Designing a minibinder against a Double-CXXCG motif protein

The target is a Double-CXXCG motif protein from Cystobacterineae, or possibly one domain of it.

Target sequence: MKQTKRSLASYFRIDEDRNEGHTGHVDGSHRWKLPGIICPACKAIWSSGSKAYPSVDLTPVASLADFEQARPEPVDEYERLCELVRPLLPQGGMLEPGARFGPIMGKAQGRFGQLVSPVPWVLLIQRDALEKLQTEGLRGLKGCRTDLRFRQRASPELLELEILPVGRVHLDCLPPHHEPPCPRCGRHGIPRPRELLLDASTLPSHLDLFRLEDYSSVIVCTQLFVDTYERLGLDGVVFHPLPTQMP

Starting binder, 70 residues: MKKERILILDHESENVYVRVFESEGKYTMDFKYIGSKSSMTMKLSPVQVEELLKANAKGKLDEFIIDEIS

Predicted starting complex, target first:
Amino acid sequence: MKQTKRSLASYFRIDEDRNEGHTGHVDGSHRWKLPGIICPACKAIWSSGSKAYPSVDLTPVASLADFEQARPEPVDEYERLCELVRPLLPQGGMLEPGARFGPIMGKAQGRFGQLVSPVPWVLLIQRDALEKLQTEGLRGLKGCRTDLRFRQRASPELLELEILPVGRVHLDCLPPHHEPPCPRCGRHGIPRPRELLLDASTLPSHLDLFRLEDYSSVIVCTQLFVDTYERLGLDGVVFHPLPTQMP
Amino acid sequence: MKKERILILDHESENVYVRVFESEGKYTMDFKYIGSKSSMTMKLSPVQVEELLKANAKGKLDEFIIDEIS
């Protein structure tokens, strides 16, 4: 018996709630980053900042200057830098060209919801909202400090959720006959599908919040997250169902 | 004598509003969802700007921003 239905989805993509009157503005970037790469095999020059690990403190690394400037590097140099970071990476973390580390630093102003998704790949949360969600037993909620200076007297404490990459899209939502990722640098080059379909066999059973490995701008939560969010009366985001399918 | 920021890219779709500025060799991106009053500004590398401009020239900027930009 083959099961190809999409009505069994228990997962949702998190997006900014555009209809609320929140005016929050963040002007900032993460403290450290891996460089982008120039790949000799596929010839691509690329980086991606969708994977971020705000909890990672690179100050023990002897060559910190190598993680401060966004720039392309040869793949061998990128790989050397990855090995310096890898011991500090949280369990389940994945490195990629342009990955970010440390707190978002910069300035903030305006009124923020309790959750904030100012770009697709970042999810910020006010401390009191995080504590409420954690008290309800949601898993995968790791709040990390930000170094944001508020330009107003009354300011919330905004944390960045560290969102681990787990899970992948199902091949059926990708173009047929697409090429595999570059064997040297890993770039797949396939834009995010308009209609996402998750590979159910790759999804975590132990997290209520995660991002996709292959399209890490997609932040995913469970039905339990949605129900808890709504019951607690939180604001700032909306949820869009994500269908799943077994391979 | 300070130079004003130079607008490199100004994009509006059904979903997002993106502007990229250059000043003294440094690049920033202003991002906002259409309909939202909240926004984010972030730094970009020269490589990221080149990729944005290539995606824009192909009419694929929304896909690129969602998937590839930091």

Every structure and every change in binding described here is a computational prediction, and none has been measured.

The first mutant, G35->K, scores far below the starting design. Binder G35 sits in a loop just within reach of target R18, and with lysine there the binder cannot be placed reliably. A long, positive side chain may be unwelcome beside arginine, or the loop may need glycine's flexibility.

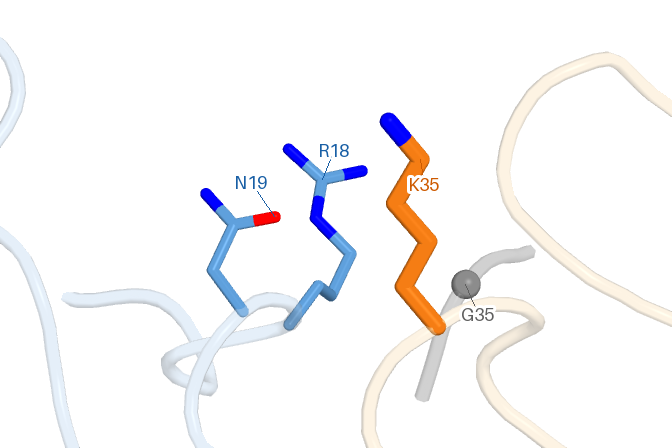
G35->K near target R18 and N19, with the old side chain in gray, the new in orange and target residues in blue. Only one of the repeated predictions is pictured each time, with dashes for its possible hydrogen bonds; the description keeps to bonds found in a majority of the models.

Combining E14->D with D67->S leaves predicted binding about the same. Binder loop position 14 has no lasting contact in either form. In the binder's second helix, S67 loses aspartate's contact with target Y215, but still meets P191 and R192 and hydrogen-bonds to the R192 backbone, which may be enough. The starting design remains the running best.

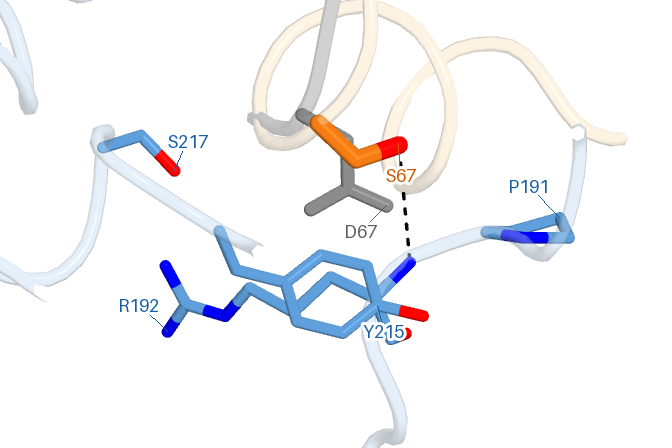
D67->S with target P191, R192, Y215 and S217.

The mutant with I34->M, S39->N and E51->V is predicted to bind worse. Binder position 39, in the fourth strand, keeps its backbone pairing with target G24 and V26, but asparagine merely rests against target H25 where serine hydrogen-bonds to it. Binder positions 34 and 51 are peripheral before and after, so S39->N is a plausible cause, though it is not tested alone.

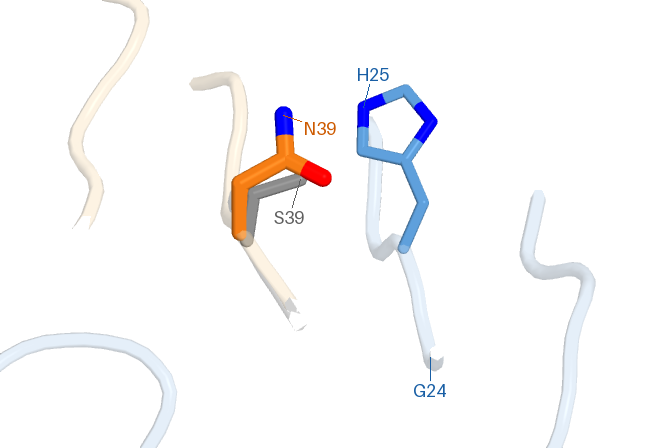
S39->N beside target G24 and H25.

S70->N scores level with the running best. The binder's terminal serine touches target G49 and hydrogen-bonds to R100, whereas asparagine hydrogen-bonds to target S50 and lies against W121. This looks like an even trade, and it is not carried forward.

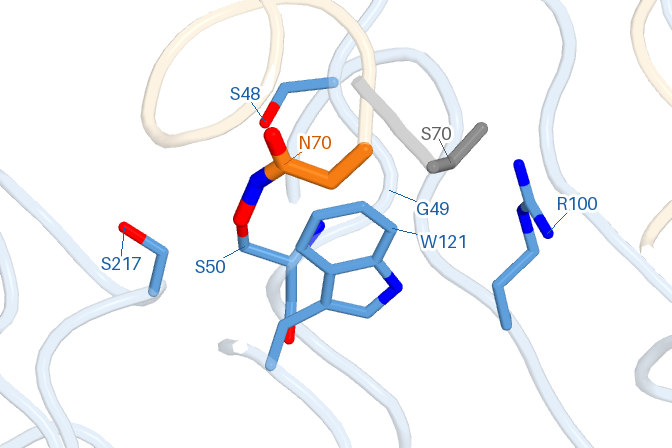
S70->N among target G49, S50, R100 and W121.

Together, S38->T and E68->G outperform the running best in silico. Binder loop residue 38 keeps its hydrogen bond to target E16, while its packing shifts from target T23 and G24 to E16 and P118. Threonine retains the hydroxyl and adds a methyl group, which may suit the proline ring. Binder residue 68 only grazes the target either way. The credit cannot be divided, and both substitutions enter the running best.

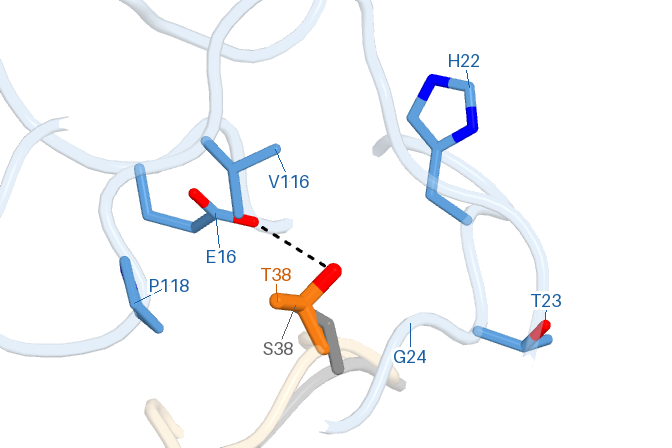
S38->T with target E16, T23, G24 and P118.

K37->E makes no appreciable difference to predicted binding. Both side chains lean on target T23 from a binder loop, so charge appears to matter little here. Binder G68 also gains a backbone hydrogen bond with target G49, to no evident benefit. K37 stays.

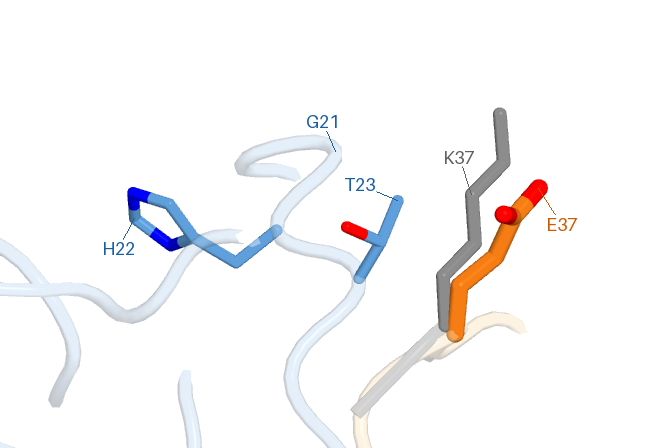
K37->E next to target G21, H22 and T23.

With F31->I, T38->N and M40->W, the design is expected to be a far weaker binder. No dependable complex emerges, so only the old contacts offer clues. Binder F31, in the third strand, covers target P118, V119 and P120; binder M40, in the fourth, meets target V26, P118 and V119; and binder T38 also reaches P118. All three substitutions reshape the surface facing one nonpolar patch, which probably spoils the fit.

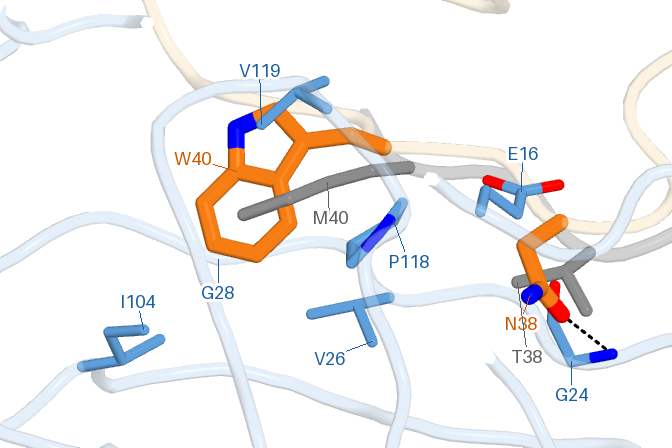
M40->W and T38->N with target E16, V26, P118 and V119.

The pair K37->N and T41->Q scores below the running best. Binder residue 37 still touches target T23. In the fourth strand, binder Q41 keeps the backbone pairing with target V26 and G28 but lacks threonine's hydrogen bond to target H25, and binder S39 loses its backbone bond to that histidine too. The likelier culprit is the loss of threonine, whose branched side chain also favors strands.

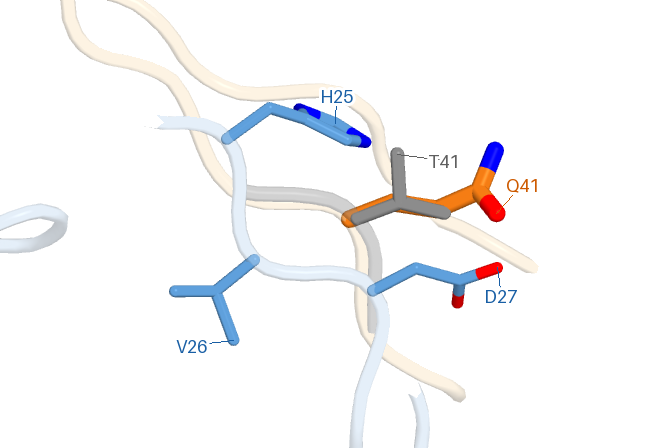
T41->Q alongside target H25, V26 and D27.

I69->T is expected neither to help nor to hurt. In the binder's tail, isoleucine's contact with target W121 gives way to a backbone hydrogen bond to target S48. One may compensate for the other, and the running best keeps I69.

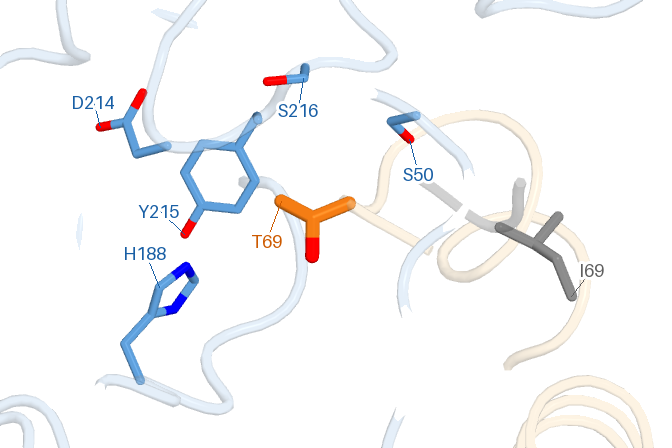
I69->T, with the old binder overlaid on the new pose, near target S50, H188, D214 and Y215.

The mutant I65->V also ties with the running best and is set aside. This residue of the binder's second helix only skims target P120 and W121 in either form, so removing a methyl group presumably costs little.

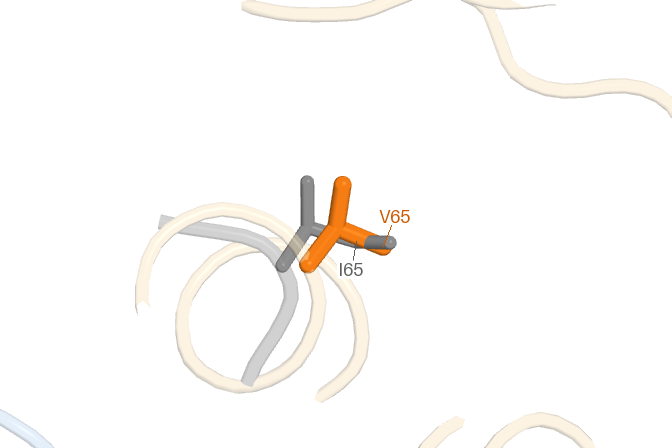
I65->V, with no target residue near enough to be drawn.

T41->Y is predicted to bind far worse. The binder's backbone pairing with target V26 and G28 survives, but tyrosine lies against target H25 without the hydrogen bond, and neighboring binder M42 loses contact with target V119. Taken with the glutamine mutant, this suggests that position 41 needs a compact, strand-favoring residue, and that bulk here disturbs packing further along the strand.

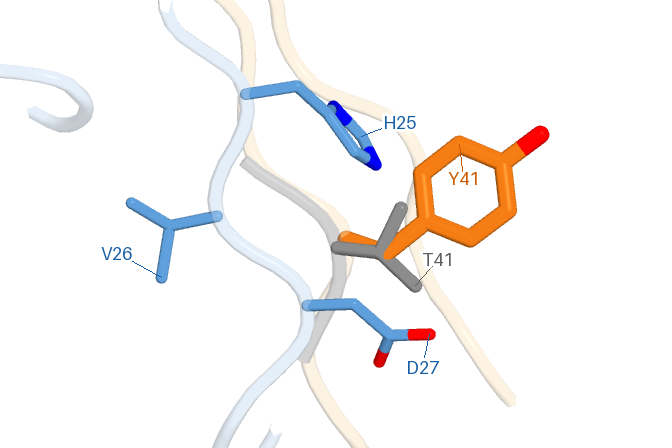
T41->Y alongside target H25, V26 and D27.

A mutant carrying Y33->M, G35->Q and S45->G underperforms in silico. Binder Y33, in the third strand, lies across target E16, R18 and P120, while methionine finds no stable partner. In the binder's loops, Q35 now contacts target R18, but N15 and S36 let go of it, and G45 nearly loses target A70. Removing the aromatic ring may be the main cost, although the three effects cannot be separated.

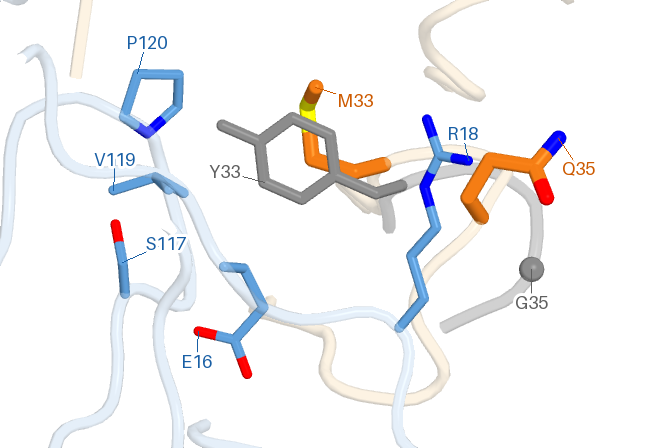
Y33->M and G35->Q with target E16, R18, V119 and P120.

Q48->D scores above the running best. In the binder's first helix, glutamine hydrogen-bonds to target R100; aspartate instead forms salt bridges with target K33 and R100 and a hydrogen bond to S47. Binder E51 also settles against target W46, while binder I66 loses contacts with target R192 and S217. A negative charge facing basic residues is the likely source of the gain, and D48 is carried forward.

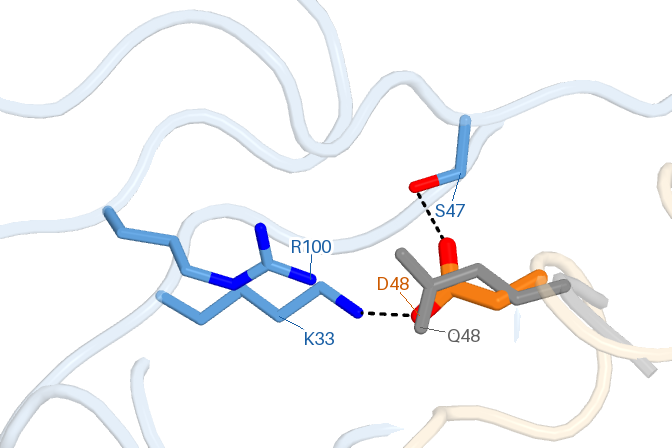
Q48->D with target K33, S47 and R100.

On this new background, S70->N is predicted to bind about as well as the running best. Binder S70 now has no persistent contact, and asparagine only brushes target residues such as H188, I190 and Y215. The chain end seems too loosely held to matter much, and serine stays.

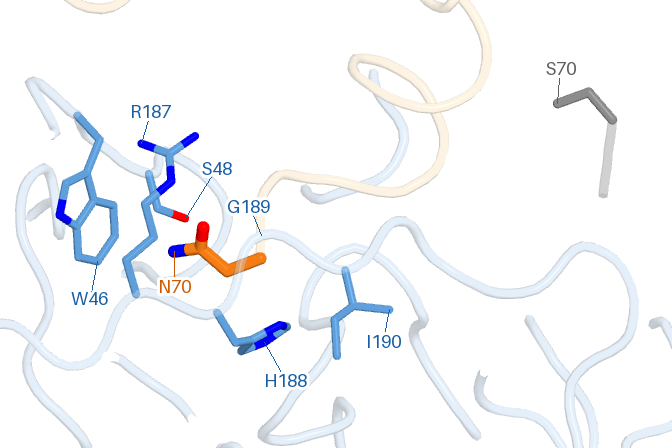
S70->N, with the old binder overlaid on the new pose, near target S48, R187, H188 and I190.

Making I66->L, I69->F and S70->N together is expected to help. In the second helix, binder residue 66 keeps its backbone hydrogen bond to target R192 and adds one to S217. Binder I69 only grazes target R192, whereas F69 rests against target W121, and binder G68 gains a backbone bond with target G49. Binder N70 remains marginal, and the salt bridge from binder E63 to target R194 is lost. Since S70->N alone is neutral, the gain probably involves the other two, perhaps through aromatic packing that steadies the tail. All three join the running best.

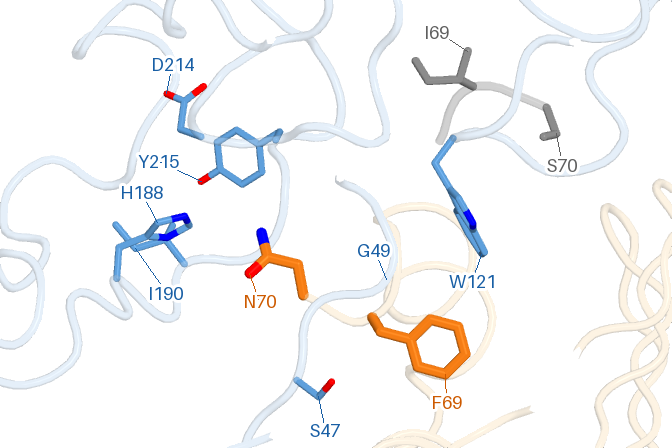
S70->N and I69->F, with the old binder overlaid on the new pose, near target G49, W121, H188 and Y215.

The combination of F31->S, G35->P and M40->Q scores far below the running best. The binder has no trustworthy position on the target. Polar side chains replace the nonpolar ones covering target P118 and V119, and proline restricts the binder loop near target R18. Any of these could be responsible.

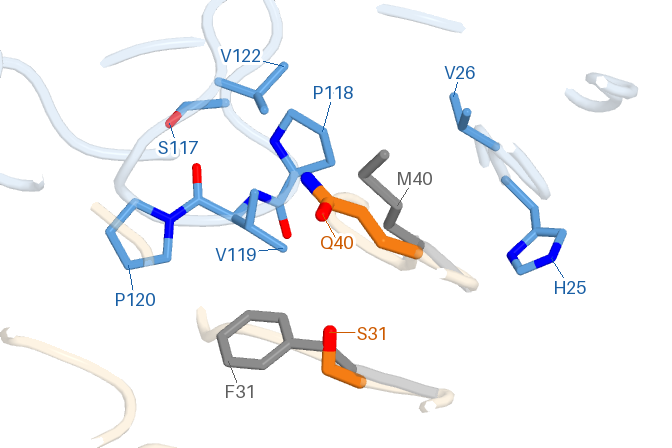
M40->Q and F31->S, with the mutant overlaid on the earlier design's pose, near target V26, P118, V119 and P120.

F31->T with D48->W is expected to hurt greatly. Binder T31 reaches only target V119, giving up P118 and P120. Binder W48 spreads over target G36, I45, W46 and S47 but cannot make the salt bridge to K33, and the binder's fourth strand loses contacts at S39, M42 and K43. The new packing apparently cannot repay these losses, and neither substitution is kept.

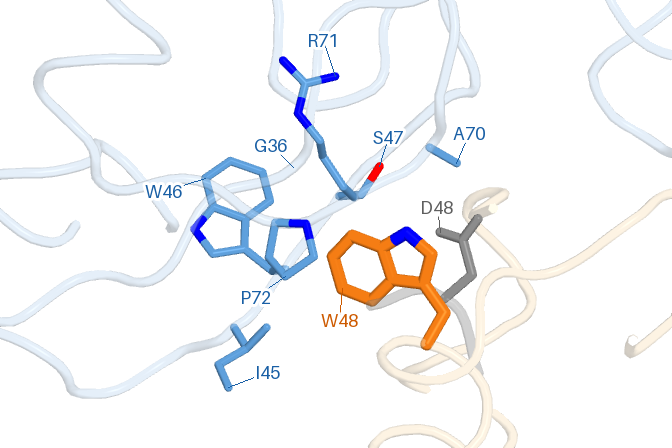
D48->W among target G36, I45, W46 and S47.

The best design overall carries S38->T, Q48->D, I66->L, E68->G, I69->F and S70->N, and is predicted to bind far better than the start.

Final sequence: MKKERILILDHESENVYVRVFESEGKYTMDFKYIGSKTSMTMKLSPVDVEELLKANAKGKLDEFILDGFN

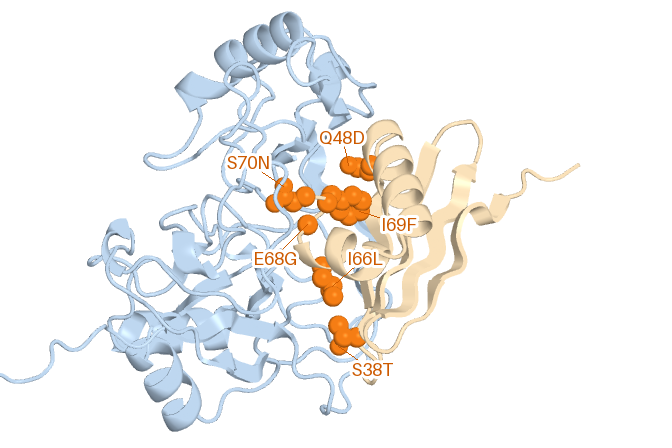
The whole final complex, with the target in pale blue, the binder in pale orange and side chains that differ from the start as orange spheres.

The predictions favor a binder whose fourth strand pairs with the target backbone at G24, V26 and G28, using small hydroxyl-bearing residues at binder positions 39 and 41. Beside that strand they favor a nonpolar surface, formed by binder F31, M40 and M42, over the target loop from P118 to W121. At its edge, binder Y33 and T38 combine contact with the target's prolines and contact with target E16.

They also favor an acidic residue at binder position 48, facing target K33, which is the one gain traced to a single substitution. In the binder's tail, L66, G68 and an aromatic F69 against target W121 are supported only as parts of combinations. Binder positions 14, 37, 65, 67 and 70 each tolerate at least one alternative.

The clearest things to avoid, by these predictions, are lysine in place of binder G35 and a bulky ring in place of T41. Every mutant that replaces binder F31, Y33, S39 or M40 also scores lower, although always in company with other substitutions, so these residues are best left as they are.